The target was the phosphocarrier protein HPr from Spirochaetaceae. Its site combined the end of a helix with neighbouring loops and strands, offering a lysine, acidic side chains and exposed backbone to an antibody Fv.

Target sequence: MIEETVQVVTEEGLHTRPANQFVKLAKGFDSLITITKGEKTATGTSLLKIMKLGVVQGDTVTLAVNGEDEQQAMEAVRALLLGTGQGGEGTMGETS

Starting heavy (HC) and light (LC) variable domains: VH: QVQLVQSGAEVKKPGASVKVSCKAFGYTFTQKKTHWVRQAPGQGLEWVGWIDLSDGDTNYAQKFQGRVTMTRDTSISTAYMELSRLRSDDTAVYYCARPDPSDIGRIIWGQGTMVTVSS VL: DIQMTQSPSSVSASVGDRVTIACRASESVGKRLNWYQQRPGKAPQLLIYAADNLGSGVPSRFSGSGSGTDFTLTINSLQPEDFATYYCQQKGGFPRTFGGGTKLEIK

Folding the sequences together gives this model.
Amino acid sequence: MIEETVQVVTEEGLHTRPANQFVKLAKGFDSLITITKGEKTATGTSLLKIMKLGVVQGDTVTLAVNGEDEQQAMEAVRALLLGTGQGGEGTMGETS
Amino acid sequence: QVQLVQSGAEVKKPGASVKVSCKAFGYTFTQKKTHWVRQAPGQGLEWVGWIDLSDGDTNYAQKFQGRVTMTRDTSISTAYMELSRLRSDDTAVYYCARPDPSDIGRIIWGQGTMVTVSS
Amino acid sequence: DIQMTQSPSSVSASVGDRVTIACRASESVGKRLNWYQQRPGKAPQLLIYAADNLGSGVPSRFSGSGSGTDFTLTINSLQPEDFATYYCQQKGGFPRTFGGGTKLEIK
């Protein structure tokens, strides 16, 4: 299991569009992915729960990833939140 | 012990459908994907697709698109794979497999289900 | 689809030998590659995950290496129970794809 604290850099935070991108990305991995803000935790595959976190630019979140592909999964979701993973629709099974 | 038990062998005619079940025993049914993999007699392994047991989402290999349907029933801890419009080259052992939620170095496999398609 | 080329297709070896099996991907998969062992009539079993991590309960005589497109499974000092078929599988893209297999037979 890998756990990292990430400050969200993307201007939109995790609104509908970035949240949907996060979910699509997470589904490409066999690892369990969770994201936590404060006391609220969402699985990376639940769009509704991710949007309910209310993540905005500058927020600090905790990513937890557990599975055989946990290293690759953490790299991908970290990059999305830091804005270095633009073109994210190519990350699901085509680039790593 | 976590275990996957599949339904028994099936003999089908071309054009029919088959539905294979994969029942999980033990802890934590819904946390990870269930994969389906097949192996024709004397041949290698072929990935068919996966189903996400938490929400029922699926991903199928393109060669099975339109003929395969994967479903689950979380109340009885069971995943299903249905393959329609069967042809003789669908004859294979069909396996379900899932990562062990308590041990990332382990994958749990069902015992396999032989599906024979013959006229 | 990402094609996986596995070589050799078969190996004849003796107990105590060192065997190396190669797997090449048609495009980079990073470290997203697993190795499986399959005995006749049995389901496959995980040997190596993420290119170089031993599966649970796998003896240390097995090792994996590689990244990107070229991967190797090595078996040091073969034991009688190691005579089986070995498959690589890429998890870098969909569909997941397997190599054609390497059958390891006793000499």

Numbering ran sequentially along each chain, and each variant was compared with the parent, the best design up to that point. All structures and mutation effects were computed rather than measured.

## Variant 1: HC 52

Judged against the parent, HC Asp52 to Asn conferred diminished predicted binding. The aspartate, in CDR-H2, had joined HC Asp55 and Asp57 in salt bridges to target Lys27. Asparagine kept the shape but removed the charge, which probably mattered, although the variant could not be placed reliably on the target.

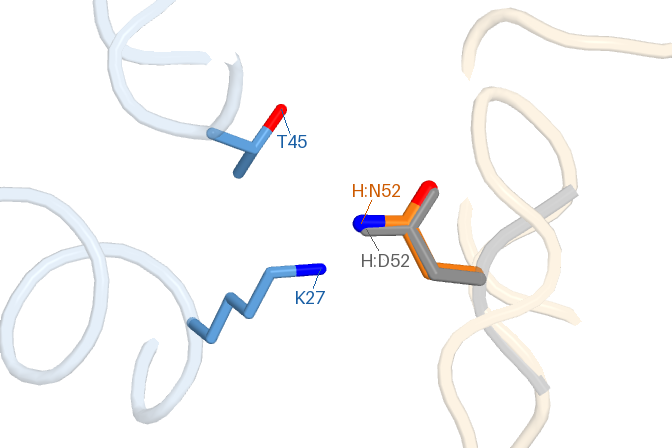
HC Asp52 to Asn, laid onto the parent's pose near target Lys27 and Thr45, with the old side chain gray, the new one orange and target residues blue. These views use one predicted model apiece and draw its polar contacts as dashes; only those that persist from model to model count as bonds in the text.

## Variant 2: LC 32

LC Arg32 to Lys was predicted to leave the Fv a poorer binder. This CDR-L1 arginine had hydrogen-bonded to the target's Gly28 backbone, lain against its Phe29 and Gln72, and paired with its Asp69. Lysine gave no dependable model of the complex, suggesting that positive charge alone could not replace the broad guanidinium group.

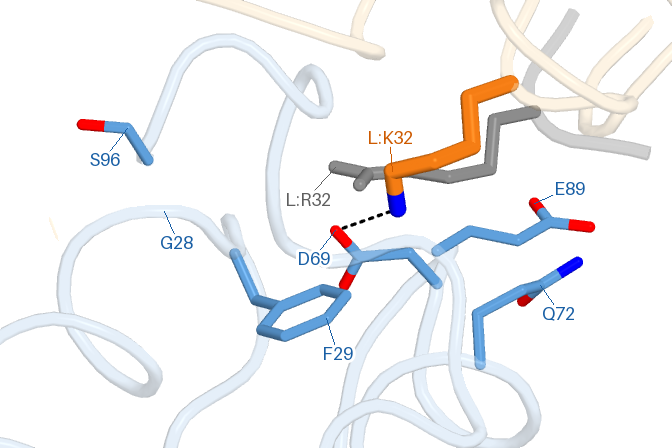
LC Arg32 to Lys beside target Gly28, Phe29, Asp69 and Gln72.

## Variant 3: HC 101

HC Pro101 to Phe pushed modelled binding sharply upward. Proline, in CDR-H3, had only grazed target Asn66. Phenylalanine covered target Ser31, Leu32, Asn66 and Gly67, and its backbone hydrogen-bonded to Asn66. HC Lys33 also gained a salt bridge to target Asp30, against which HC His35 now packed. The ring apparently filled underused surface, and this variant became the parent.

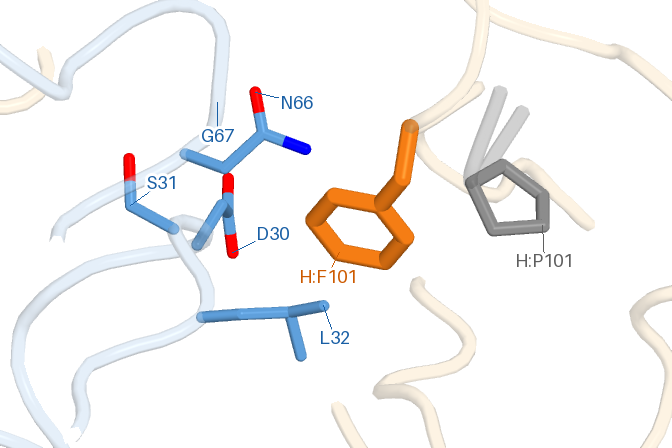
HC Pro101 to Phe with target Asp30, Ser31, Leu32, Asn66 and Gly67.

## Variant 4: HC 104

HC Ile104 to Leu was expected to lower affinity greatly. Isoleucine, in CDR-H3, had rested on target Gly67, whereas the leucine variant had no trustworthy placement. With size and hydrophobicity nearly unchanged, side-chain shape may have governed the fit against this bare stretch of backbone.

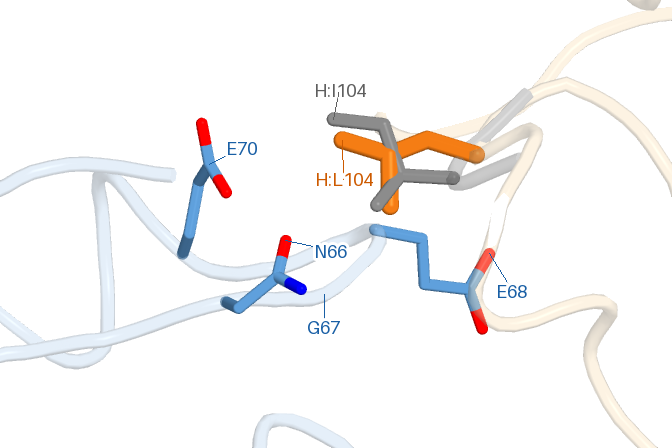
HC Ile104 to Leu near target Asn66, Gly67 and Glu68.

## Variant 5: HC 52 and 101, LC 28

The variant combining HC Asp52 to Glu, HC Phe101 to Arg and LC Ser28 to Leu was predicted to lose much affinity. It lengthened an acid paired with target Lys27 and replaced the ring over target Ser31 and Leu32 with a flexible cation; LC Ser28 had made no lasting contact. The resulting complex was too uncertain to interpret, and no mutation could be blamed individually.

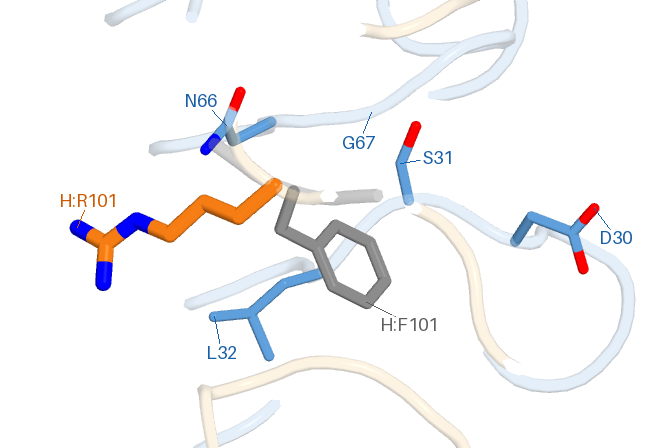
HC Phe101 to Arg with target Ser31, Leu32, Asn66 and Gly67.

## Variant 6: HC 104, LC 49 and 92

Together, HC Ile104 to Val, LC Tyr49 to Leu and LC Gly92 to Asp conferred greatly diminished predicted binding. The valine still met target Gly67 and the leucine still met target Glu68, while LC 92 remained unengaged. HC Lys33 lost its salt bridge to target Asp30. Smaller packing groups, or an added acid facing an acidic site, might have contributed, but the contacts did not fully explain the drop.

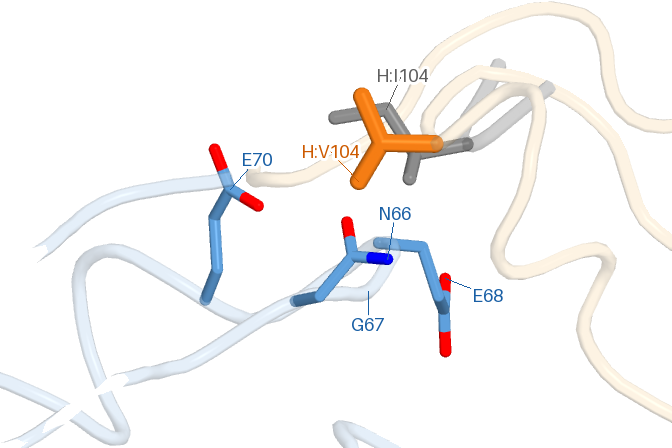
HC Ile104 to Val near target Asn66, Gly67 and Glu68.

## Variant 7: HC 54, 101 and 104

HC Ser54 to Glu, HC Phe101 to Gly and HC Ile104 to His were predicted to make a poorer binder. The glutamate, like the serine, found no steady partner, and glycine only brushed target Asn66. In a shifted pose, histidine hydrogen-bonded to target Asn66 and the Gly67 backbone, and HC Pro99 reached target Asp30. However, the HC Lys33 salt bridge and HC His35 packing at Asp30 disappeared, as did LC Lys91 packing against target Glu68. The new contacts apparently did not offset these losses and the missing ring.

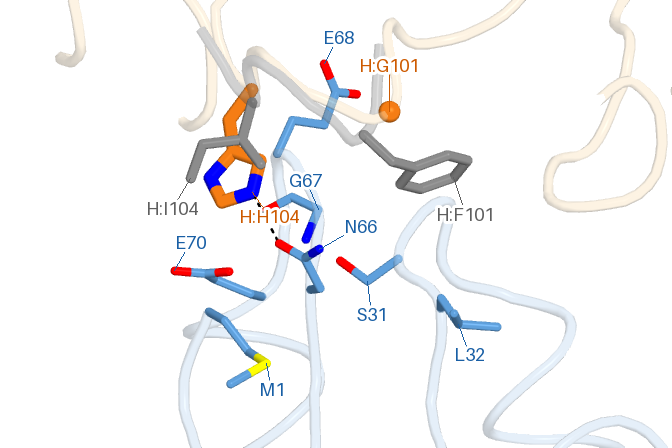
HC Ile104 to His and HC Phe101 to Gly with target Ser31, Leu32, Asn66, Gly67 and Glu68.

## Variant 8: LC 32

LC Arg32 to Asp pushed computed binding steeply downward. Aspartate still touched target Gln72 but lost the contacts with target Gly28 and Phe29, and HC His35 no longer packed against target Asp30. The new carboxylate also sat close to target Asp69, so repulsion probably compounded the damage.

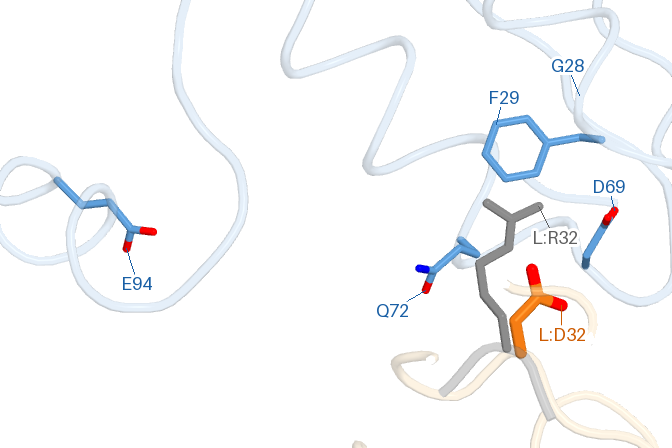
LC Arg32 to Asp beside target Gly28, Phe29, Asp69 and Gln72.

## Variant 9: HC 54 and 101, LC 92

HC Ser54 to Glu, HC Phe101 to Tyr and LC Gly92 to Tyr were together expected to raise affinity. HC Tyr101 retained the packing against target Ser31 and Leu32 and the backbone bond to Asn66, while trading packing at Asn66 and Gly67 for a hydrogen bond to the target's Asp30 backbone. LC Tyr92 reached target Met92, which glycine had not, and HC Pro99 settled against target Asp30. HC Glu54 had no consistent partner. Either tyrosine could have helped, and all three mutations were carried into the new parent.

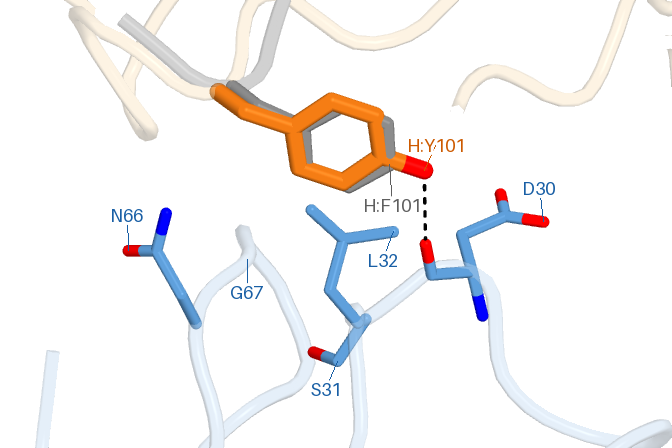
HC Phe101 to Tyr with target Asp30, Ser31, Leu32 and Asn66.

## Variant 10: LC 92

The LC Tyr92 to Asn variant was predicted to keep roughly the parent's affinity. Contact with target Met92 vanished, while LC Arg32 regained a salt bridge to target Asp69 that had lapsed in earlier parents. Either these changes balanced or the ring contributed little. The parent kept its tyrosine.

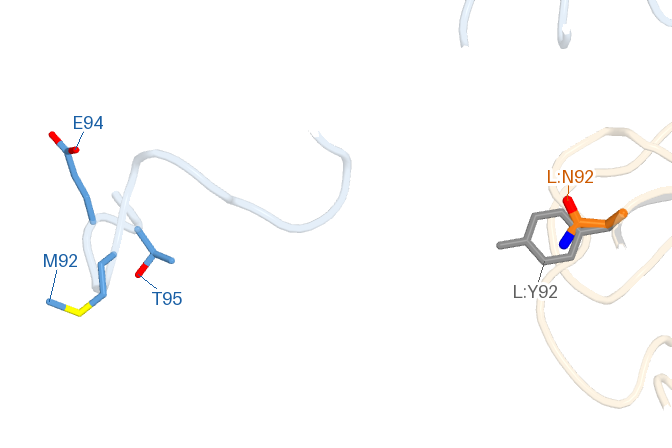
LC Tyr92 to Asn near target Met92, Glu94 and Thr95.

## Variant 11: LC 92

Judged against the parent, LC Tyr92 to His conferred essentially no change in modelled binding. Histidine likewise let go of target Met92, and LC Arg32 again paired with target Asp69. This supported the view that the position tolerated different side chains, and the mutation was not adopted.

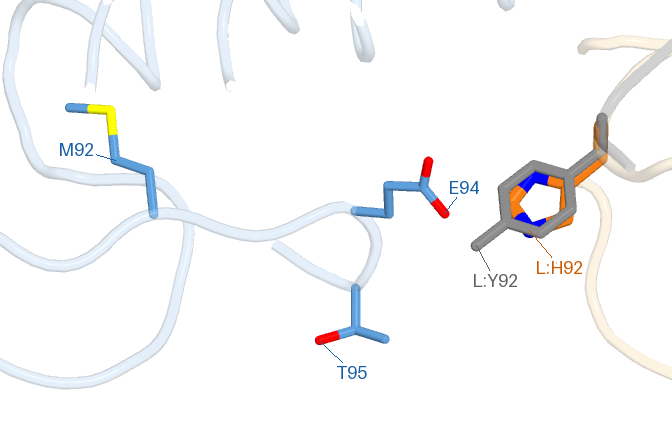
LC Tyr92 to His near target Met92, Glu94 and Thr95.

## Variant 12: LC 32, 92 and 94

LC Arg32 to Gln, LC Tyr92 to Ser and LC Phe94 to Tyr were predicted to leave binding about unchanged. Glutamine held only target Gln72, and serine lost target Met92. However, LC Tyr94 added a hydrogen bond to the target's Gly28 backbone, where phenylalanine had simply packed, and LC Lys91 gained a salt bridge to target Asp69. These may have compensated for the arginine. The parent was retained.

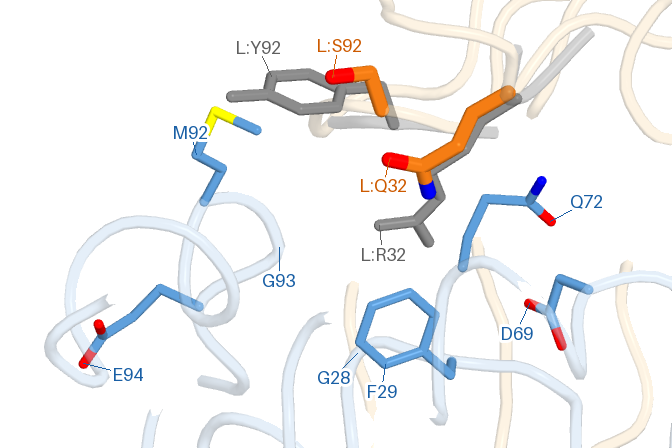
LC Arg32 to Gln and LC Tyr92 to Ser with target Gly28, Phe29, Asp69, Gln72 and Met92.

## Variant 13: HC 31, 53 and 101

HC Gln31 to Ser, HC Leu53 to Pro and HC Tyr101 to Gly pushed predicted binding far downward. HC 31 and 53 had lacked stable contacts, and afterwards only the serine skimmed target Leu32. Glycine surrendered the tyrosine's packing and hydrogen bonds, scarcely reaching target Asn66. Losing the ring was the likeliest cause, though proline might also have strained CDR-H2.

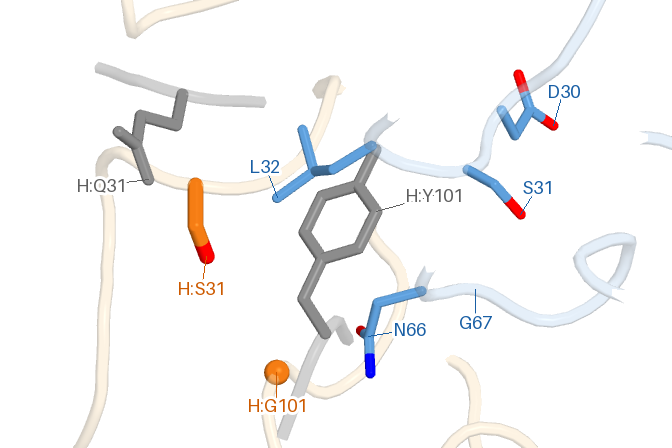
HC Tyr101 to Gly and HC Gln31 to Ser with target Asp30, Ser31, Leu32 and Asn66.

## Variant 14: HC 32

HC Lys32 to Gly was expected to raise affinity. This CDR-H1 lysine had bonded to the target's Asn66 backbone in the starting design but had no steady contact in the parent. Glycine itself only grazed target Leu32, yet HC Gln31 now packed against that leucine and HC Lys33 against target Lys27. Removing the long side chain perhaps let the loop settle closer. This variant became the parent.

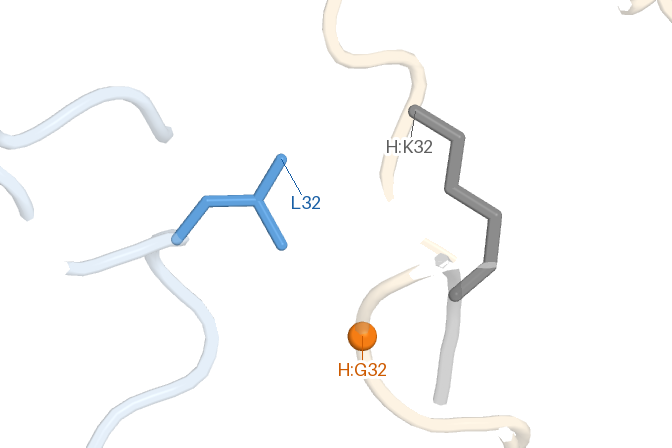
HC Lys32 to Gly beside target Leu32.

## Variant 15: HC 50

The HC Trp50 to Met variant was predicted to keep about the same affinity. Tryptophan had lain against target Lys27, whereas methionine did not, and HC Lys33 and Asp57 also stopped packing there. That lysine seemed to matter more as a charged partner than as a packing surface. The parent kept its tryptophan.

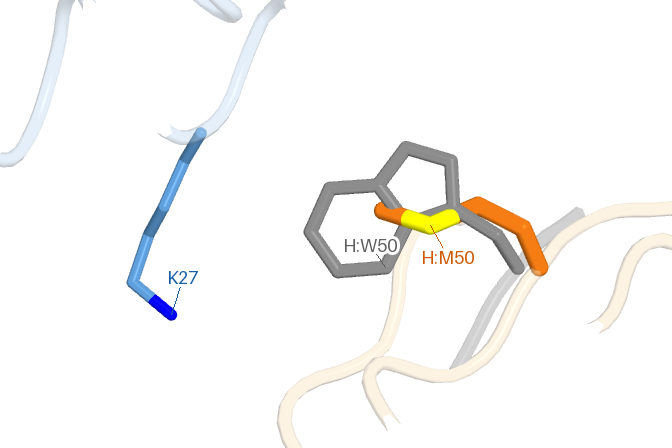
HC Trp50 to Met beside target Lys27.

## The resulting design and the target's preferences

Variant 14 ranked best overall, with far stronger predicted binding than the start and a confidently modelled interface. It carried HC Lys32 to Gly, HC Ser54 to Glu, HC Pro101 to Tyr and LC Gly92 to Tyr. In its model, HC Glu54 touched target Thr43, and LC Tyr92 lay along target Gly93 and Glu94, hydrogen-bonding to their backbone.

Final sequence: VH: QVQLVQSGAEVKKPGASVKVSCKAFGYTFTQGKTHWVRQAPGQGLEWVGWIDLEDGDTNYAQKFQGRVTMTRDTSISTAYMELSRLRSDDTAVYYCARPDYSDIGRIIWGQGTMVTVSS VL: DIQMTQSPSSVSASVGDRVTIACRASESVGKRLNWYQQRPGKAPQLLIYAADNLGSGVPSRFSGSGSGTDFTLTINSLQPEDFATYYCQQKYGFPRTFGGGTKLEIK

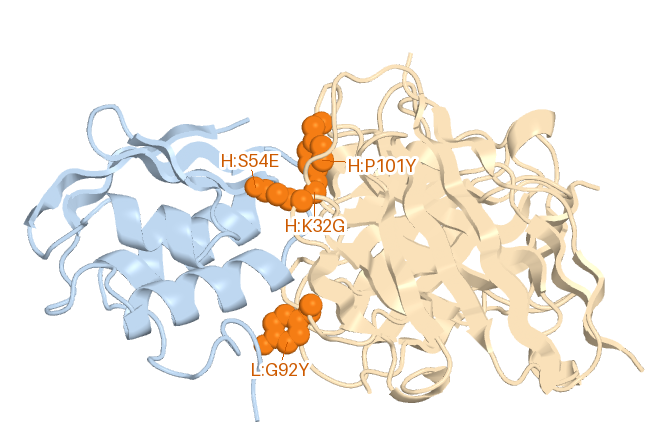
The whole final complex, with the target pale blue, the binder pale orange and side chains that differ from the start as orange spheres.

The predictions favored an aromatic ring, Phe or Tyr, at HC 101 over target Ser31 and Leu32, isoleucine at HC 104 against target Gly67, and glycine over lysine at HC 32. They also favored complementary charge, with HC Asp52 and its neighbouring aspartates around target Lys27. HC His35 at target Asp30 and LC Lys91 at target Asp30 and Glu68 supported the modelled interface, though neither was varied. At LC 32, arginine suited the target's Gly28 backbone and Phe29, while glutamine was tolerated in a combination that supplied another bond to Gly28. LC 92 and HC 50 were more forgiving.

The predictions disfavored Asn at HC 52, Lys or especially Asp at LC 32, and Leu at HC 104, as well as every combination that removed the ring from HC 101.